# Designing an antibody Fv against a bacterial DUF2023 domain-containing protein

Target sequence: MELFKNLIYEYKKGMRDLALYTCESDLVEEFIIILEKMKIQYLFINLPKNKSNLFFGNPFCLEIVRRFSNKELSKLSPYEDFILGIMLGYSRNEQYHRVLSRI

Starting Fv, numbered sequentially along each chain: VH: QVQLQESGPGLVKPSETLSLTCTVSGGSITQSGIYWTWIRQSPGKGLEWIGHIDRRGRTYYNPSLKSRLTISIDTSKTQFSLKLSSVTAADTAIYYCVRWDLYTNSYIWGQGTMVTVSS VL: DIQMTQSPSSLSASVGDRVTITCQASQDIFFNLNWYQQKPGKAPKLLIYDADALQTGVPSRFSGSGSGTDFTFTISSLQPEDIATYFCQHNSALLIAFGGGTKVEIK

Predicted complex (target, then binder):
């Protein structure tokens, strides 16, 4: 819960355009209720073993995530993985090196 | 297979309270992400969402009906219910109970029950 | 509270015609919009969810498009069994509202 609230804070302050919070699938509803109260757009993706990825933030970023080739983030192409890392606000220099090492 | 069945009086007098029950079979009523929903359909007005309730008793009501509306859930009987007070002829409709699954974005509809408001 | 404006309220078309129905939301609902088919005496049947996703078992002549506030439902080649009333419905903000419906008839 504290990590989730920190991601909301960073988004509302403009420090990130997109947030990702991974949780157990049967807990997603409670996080969605919080996001709805704050009028933050979201997208969740069910994963195996009762896990889900909850994305929230900029609607354009959410649409890009919705169009990714695979629901499992570990199976994204190197370029899709790079796009995601940039949108999530990870270190840009690390993302540059990461994608170049994978192609 | 989850199934929903509406029950209650088909005739209600004006100014009285409309009371309906939805009995849920073939599944749990306590699942996360399920919204137990009432929707009605009147001739010429189309479909109108009334409200819904989740497993924890949190309610969401159509603002146009909120002042007259109570939705409740009874987990021990696997039922949820609707009470709409001070009814008029405008409340004459087919009433559906509906299971909305937020996680799969799927809907299961009951067969509907006709309620007529008349003296 | 989010209102849905659906148009037209009715239409007549020939078998094989392309049919287009529109819905407008009073505020941004992202892609949280569904399309239903309802035949007389039956509960509504879900055809399209999340604006453009085809429900399992629904013929491919049905499609949806749009996001935000403007949405379109299309029957690419109208068939006799498609005579029905069609509704849009949003489920944004954990709430539900329906459009007024479109009665589709064969001329």
């Amino acid at each position: 819960m504290e990590l989730f609230k920190n991601l909301i804070y960073e988004y509302k302050k403009g420090m990130r355009d997109l947030a990702l919070y991974t949780c157990e699938s049967d807990l997603v509803e409670e996080f969605i209720i919080i996001l709805e109260k704050m009028k933050i757009q979201y997208l969740f993706i069910n994963l195996p073993k009762n896990k889900s990825n909850l994305f929230f933030g900029n609607p354009f970023c959410l649409e890009i995530v919705r169009r990714f080739s695979n629901k499992e983030l570990s199976k994204l192409s190197p370029y899709e993985d790079f796009i995601l890392g940039i949108m999530l606000g990870y270190s840009r220099n690390e993302q540059y090196h990461r994608v170049l090492s994978r192609i | 297979q989850v199934q929903l069945q509406e029950s209650g009086p088909g005739l209600v007098k004006p100014s009285e309270t409309l009371s309906l029950t939805c009995t849920v079979s073939g599944g749990s009523i306590t699942q996360s992400g399920i919204y137990w929903t009432w929707i009605r359909q009147s001739p010429g007005k189309g479909l109108e969402w009334i409200g819904h309730i989740d497993r924890r008793g949190r309610t969401y009501y159509n603002p146009s009906l909120k002042s007259r509306l109570t939705i409740s859930i009874d987990t021990s009987k696997t039922q949820f219910s609707l009470k709409l007070s001070s009814v008029t002829a405008a409340d004459t409709a087919i009433y559906y109970c509906v299971r909305w699954d937020l996680y799969t974005n799927s809907y299961i509809w009951g067969q509907g029950t006709m309620v007529t408001v008349s003296s | 509270d989010i209102q849905m404006t659906q148009s037209p309220s009715s239409l007549s078309a020939s078998v094989g015609d392309r049919v287009t129905i529109t819905c407008q939301a009073s505020q941004d609902i992202f892609f949280n919009l569904n399309w239903y088919q309802q035949k007389p005496g039956k509960a509504p049947k879900l055809l399209i969810y999340d604006a453009d996703a085809l429900q399992t078992g629904v013929p491919s002549r049905f499609s949806g498009s749009g996001s935000g506030t403007d949405f379109t439902f299309t029957i690419s080649s109208l068939q006799p069994e498609d005579i029905a009333t069609y509704f849009c419905q949003h489920n944004s903000a954990l709430l539900i509202a329906f459009g007024g419906g479109t009665k589709v008839e064969i001329k």

All structures and outcomes here are computed predictions, untested by experiment.

## Heavy-chain G33N

Is G33N deleterious to binding?

Prediction: Yes, severely. Gly33 in CDR-H1 hydrogen-bonds through its backbone to target Glu29, while the asparagine variant cannot be placed reliably. A side chain may crowd this close approach. The starting design remains the incumbent.

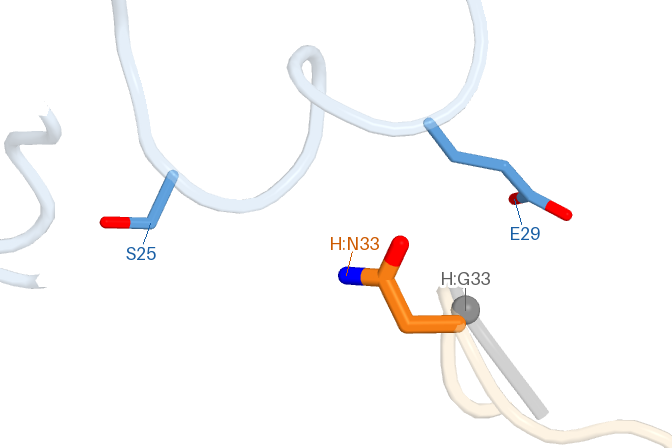
Heavy-chain G33N laid onto the earlier pose, with the old side chain gray, the new one orange, and target Ser25 and Glu29 blue. In every panel, a dashed line is a polar contact in that particular model; only those that persist from model to model count as bonds in the text.

## Heavy-chain S32P and light-chain L94F

Would you keep this variant or drop it?

Prediction: Drop it; binding suffers greatly. Heavy-chain Ser32 hydrogen-bonds to target Glu29 and the Asp26 backbone, and light-chain Leu94 in CDR-L3 rests against target Glu36. Proline removes a hydroxyl and phenylalanine adds bulk; either could explain why no dependable pose emerges.

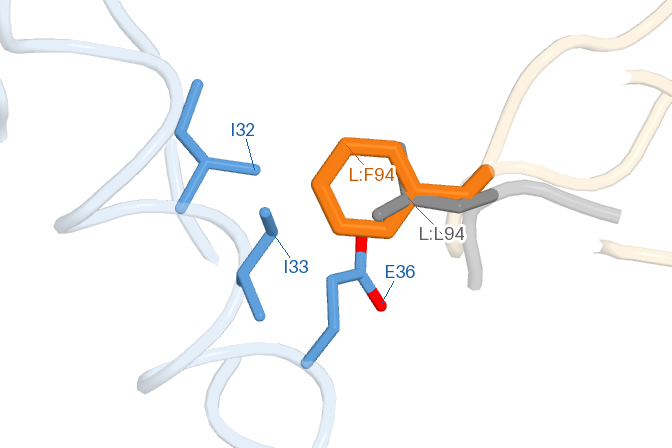
Light-chain L94F near target Ile32, Ile33 and Glu36.

## Heavy-chain R56N

What does R56N do to the interaction?

Prediction: It loosens it sharply. Arg56 in CDR-H2 forms a salt bridge with target Glu30. Short, neutral asparagine cannot replace that bridge, which may be why the binding mode becomes uncertain.

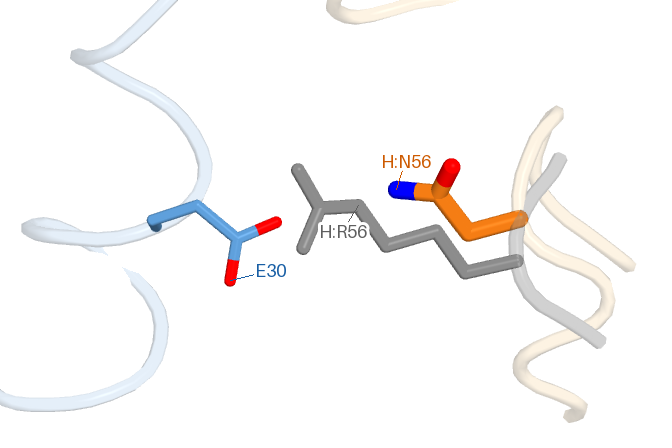
Heavy-chain R56N beside target Glu30.

## Heavy-chain L102P and Y103R

Would these mutations likely compromise the binder's hold?

Prediction: Yes, badly. In CDR-H3, Leu102 grazes target Glu29, Ile32 and Phe44. Tyr103 lies against target Val28, Glu29 and Phe44 and hydrogen-bonds to the Ser25 and Glu29 backbones. The variant has no reliable placement. Proline could distort the loop and arginine replaces an aromatic ring, but their effects cannot be separated.

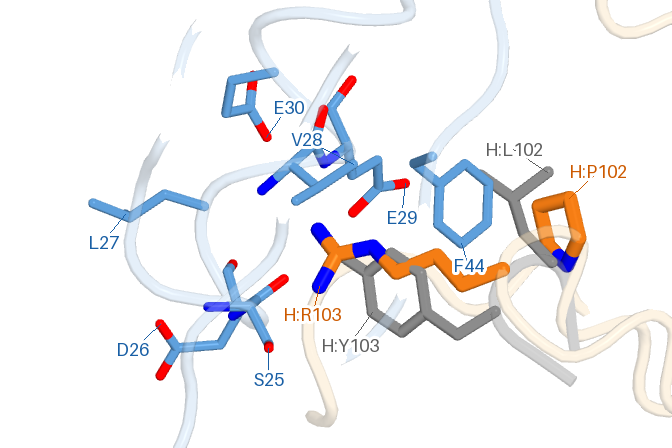
Heavy-chain L102P and Y103R laid onto the earlier pose, near target Ser25 to Glu30 and Phe44.

## Heavy-chain R58H and Y103H

Does this pair leave binding intact?

Prediction: No, it greatly impairs binding. Arg58 in CDR-H2 forms salt bridges with target Glu29 and Glu30. Histidine is shorter and mostly neutral, and at 103 it lacks tyrosine's hydroxyl. Either change might account for the absence of a trustworthy pose.

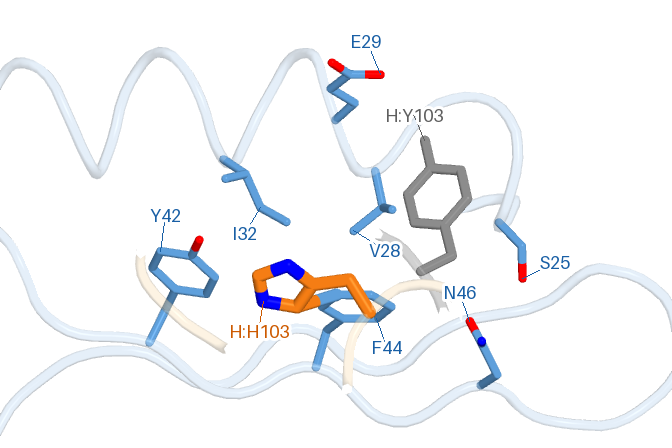
Heavy-chain Y103H near target Ser25, Val28, Glu29 and Phe44.

## Heavy-chain S32Y

Is S32Y deleterious to binding?

Prediction: Yes, deleterious. Serine hydrogen-bonds to target Asp26 and Glu29, whereas the tyrosine variant cannot be positioned with confidence. The ring may be too large for this spot.

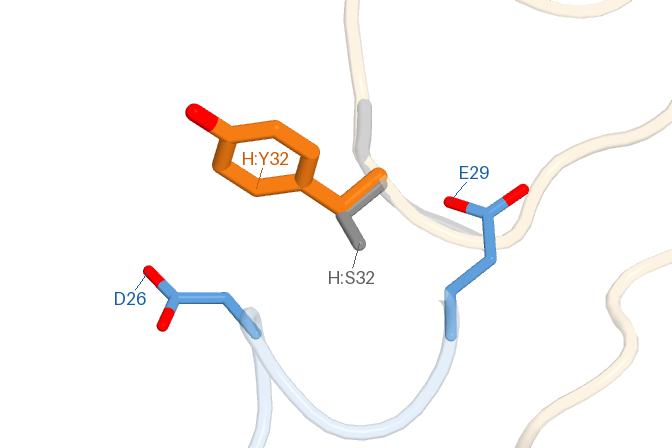
Heavy-chain S32Y laid onto the earlier pose, beside target Asp26 and Glu29.

## Heavy-chain Y35F and R56K

Would you keep these mutations or drop them?

Prediction: Keep them; binding improves. Lys56 preserves the salt bridge to target Glu30, suggesting that positive charge is what this position needs. In CDR-H1, Phe35 only brushes target Glu29, giving up tyrosine's hydrogen bond, and heavy-chain Ser32 loses its bond to Glu29 too. These contacts do not explain the gain. Both mutations enter the new incumbent.

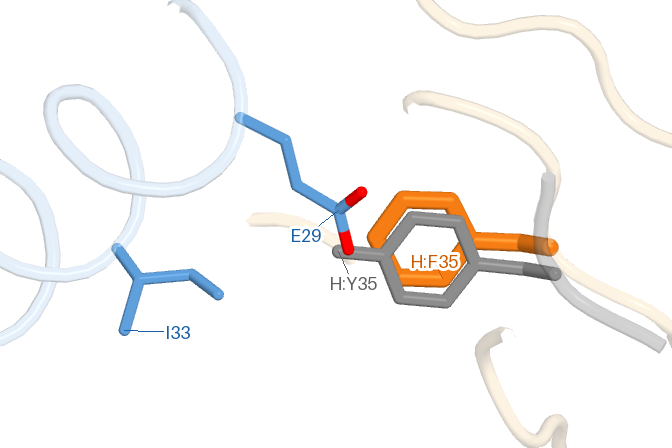
Heavy-chain Y35F near target Glu29 and Ile33.

## Heavy-chain S32T and Y60W

What do S32T and Y60W do to the interaction?

Prediction: Nothing notable; the interaction holds. Thr32 still touches target Asp26 but loses serine's hydrogen bond to its backbone. In CDR-H2, Trp60 packs against target Ile33, which tyrosine hardly reaches, and Arg55 gains a salt bridge to target Glu30. Gains and losses may cancel, and the incumbent stays.

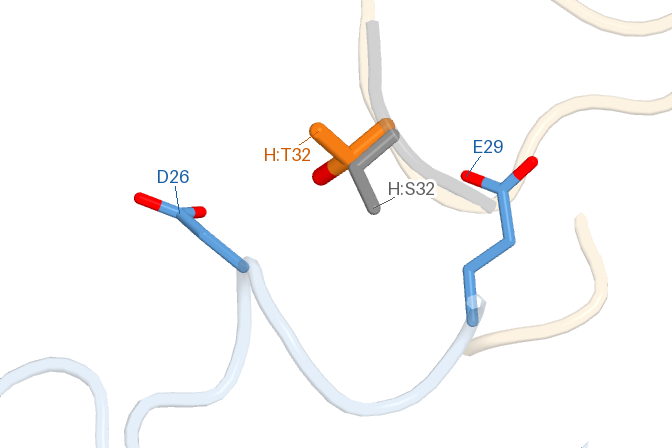
Heavy-chain S32T beside target Asp26 and Glu29.

## Light-chain A93I

Would A93I likely compromise the binder's hold?

Prediction: Unlikely; the hold would probably tighten greatly. Ala93 in CDR-L3 offers a backbone hydrogen bond to target Glu36. Isoleucine keeps it and packs against target Glu29, Ile32, Ile33 and Glu36, apparently covering a hydrophobic patch on the helix that alanine cannot reach.

Light-chain Leu94 gains a backbone bond to target Glu36 and contact with Lys37, and heavy-chain Leu102 settles against target Glu29. Heavy-chain Ser32 and Tyr103 each lose a hydrogen bond to the target backbone, and Arg58 leaves target Ile33, evidently an affordable trade. This variant becomes the incumbent.

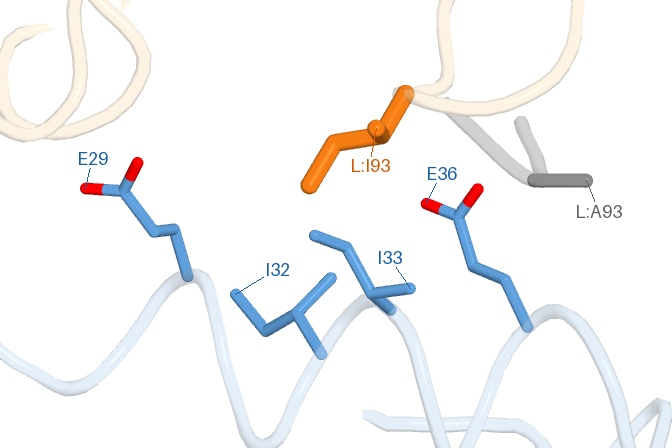
Light-chain A93I, with the old binder laid onto the new pose, near target Glu29, Ile32, Ile33 and Glu36.

## Heavy-chain S32A

Does S32A leave binding intact?

Prediction: Yes, essentially untouched. In this incumbent Ser32 simply leans on target Asp26, and alanine does likewise, so the hydroxyl seems dispensable. Heavy-chain Arg55 gains a hydrogen bond to the Asp26 backbone without clear benefit. Serine stays.

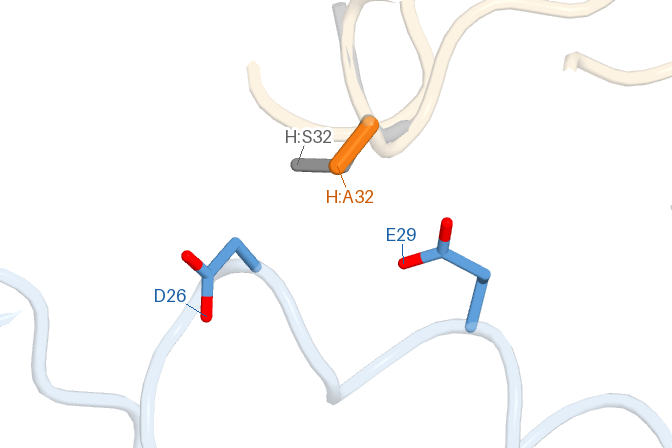
Heavy-chain S32A beside target Asp26 and Glu29.

## Light-chain D50G

Is D50G deleterious to binding?

Prediction: No, it is neutral. Asp50 in CDR-L2 scarcely contacts target Arg66, so there is probably little to lose. Glycine makes a backbone hydrogen bond to Arg66 but brings no advantage, and is not carried forward.

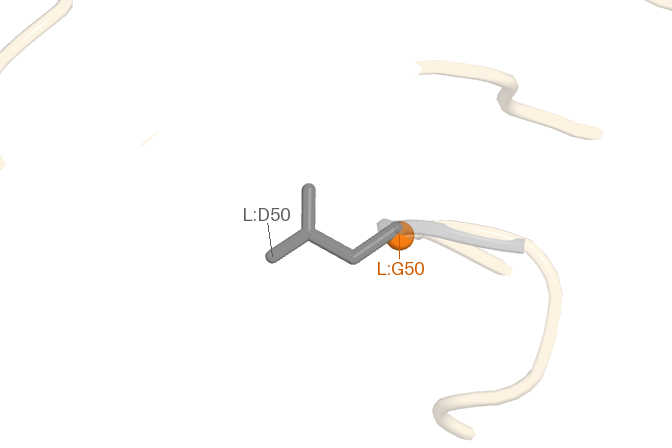
Light-chain D50G, with no target residue close enough to be drawn.

## Light-chain S92H and L94R

Would you keep or drop this pair?

Prediction: Drop it; binding suffers greatly. Ser92 skims target Glu36, while histidine makes no lasting contact. Arg94 gains a salt bridge to Glu36 and touches target Ile32, but gives up leucine's backbone bond to Glu36 and contact with Lys37. Light-chain Ile93 also comes away from target Ile32 and Ile33, and heavy-chain Leu102 from target Glu29. That lost packing plausibly outweighs the new bridge, whichever mutation causes it.

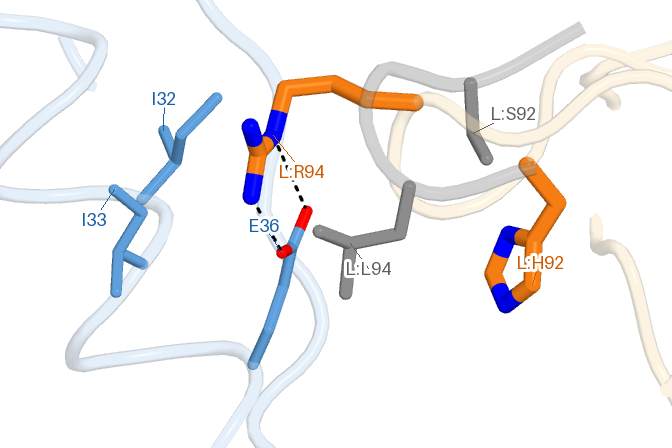
Light-chain S92H and L94R, with the old binder laid onto the new pose, near target Ile32, Ile33 and Glu36.

## Heavy-chain Y103R and light-chain I96S

What do Y103R and I96S do to the interaction?

Prediction: They tighten it. Heavy-chain Arg103 gives up tyrosine's packing on target Val28 and its hydrogen bonds to Ser25 and Glu29. It still touches Ser25, keeps the backbone bond to target Asn46, and adds a salt bridge with target Asp26. Light-chain position 96 in CDR-L3 has no stable target contact before or after.

The bridge is a plausible source of the gain, though I96S could act indirectly. The earlier loss with Y103R may therefore reflect its partner L102P or the different background. Both mutations join the incumbent.

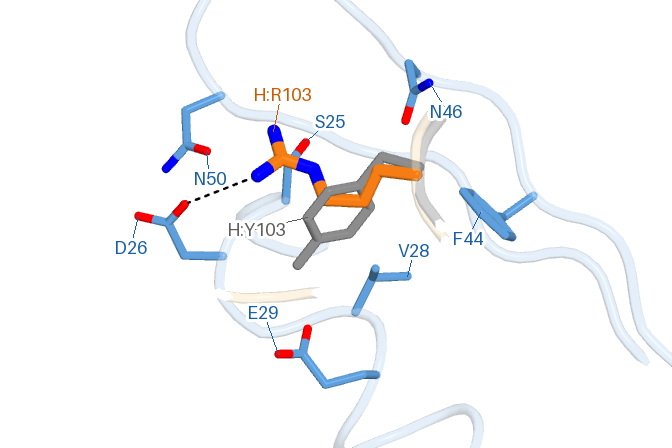
Heavy-chain Y103R near target Ser25, Asp26, Val28, Glu29 and Asn46.

## Heavy-chain G33Q and light-chain I93D

Would these mutations likely compromise the binder's hold?

Prediction: Yes, severely. The pose shifts. Heavy-chain Gln33 keeps the backbone bond to target Glu29 and adds contacts with Ser25, Phe44 and Asn46, but heavy-chain Leu102 and Arg103 lose packing. Light-chain Asp93 forms a salt bridge with target Lys39, yet abandons isoleucine's hydrophobic contacts and puts negative charge beside target Glu36. Both changes may contribute.

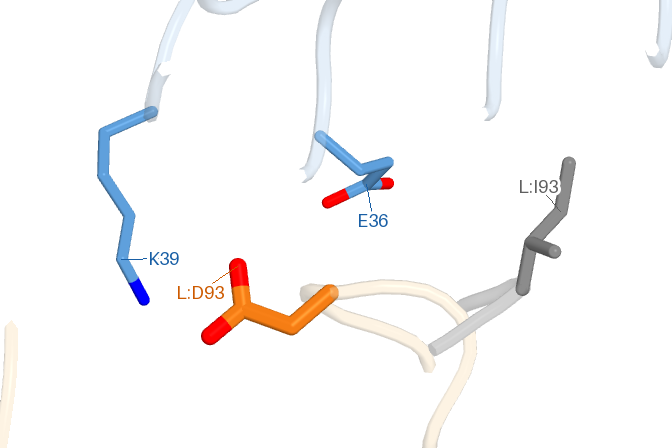
Light-chain I93D, with the old binder laid onto the new pose, near target Glu36 and Lys39.

## Light-chain D28Q and I29Q

Do D28Q and I29Q leave binding intact?

Prediction: Yes, essentially unchanged. Both CDR-L1 positions only graze target Gln41, before and after. Contact with target Leu62 and Glu63 passes from light-chain Phe30 to Phe31, apparently an even exchange. The incumbent stays.

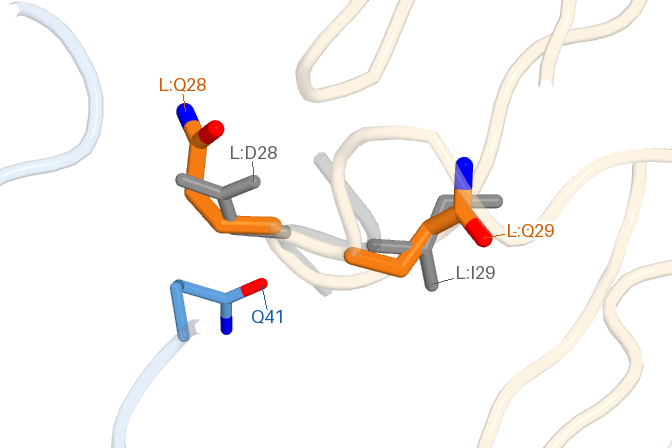
Light-chain D28Q and I29Q near target Gln41.

## The final design

The best design carries heavy-chain Y35F, R56K and Y103R with light-chain A93I and I96S. Its interface is modelled with confidence, and it is predicted to bind far better than the start.

Final sequence: VH: QVQLQESGPGLVKPSETLSLTCTVSGGSITQSGIFWTWIRQSPGKGLEWIGHIDRKGRTYYNPSLKSRLTISIDTSKTQFSLKLSSVTAADTAIYYCVRWDLRTNSYIWGQGTMVTVSS VL: DIQMTQSPSSLSASVGDRVTITCQASQDIFFNLNWYQQKPGKAPKLLIYDADALQTGVPSRFSGSGSGTDFTFTISSLQPEDIATYFCQHNSILLSAFGGGTKVEIK

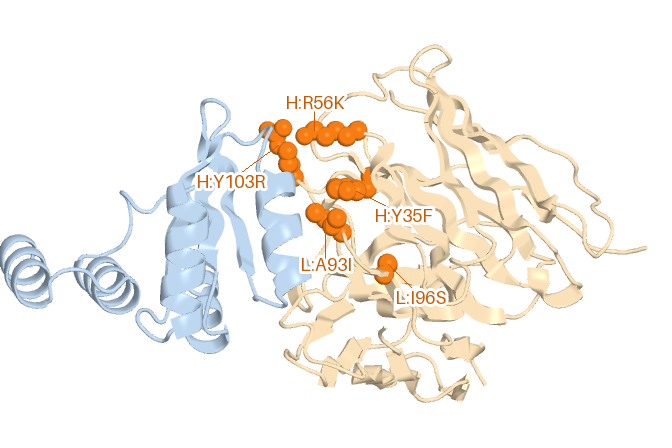
The final complex, with the target pale blue, the binder pale orange, and side chains that differ from the start as orange spheres.

## What this target wants

The predictions favor hydrophobic packing along the target helix from Glu29 to Lys37. The clearest gain comes from isoleucine at light-chain 93, covering target Ile32 and Ile33. Light-chain Leu94 and heavy-chain Phe35 and Leu102 extend that packing, while the backbones of light-chain 93 and 94 hydrogen-bond to target Glu36.

They also favor long, positive side chains facing the target's acidic edge: lysine or arginine at heavy-chain 56 and arginine at 58 for Glu30, and arginine at 103 for Asp26. On the light chain, Phe30 and Phe31 cover target Leu62 and Leu43, and Asp52 pairs with target Arg66, although none of the three is varied here.

Heavy-chain 33 seems best left as glycine, and 32 as a small residue such as serine, alanine or threonine. The models disfavor tyrosine at heavy-chain 32, neutral asparagine at 56, and variants that trade CDR-L3's hydrophobic packing for charge, even when a new salt bridge forms.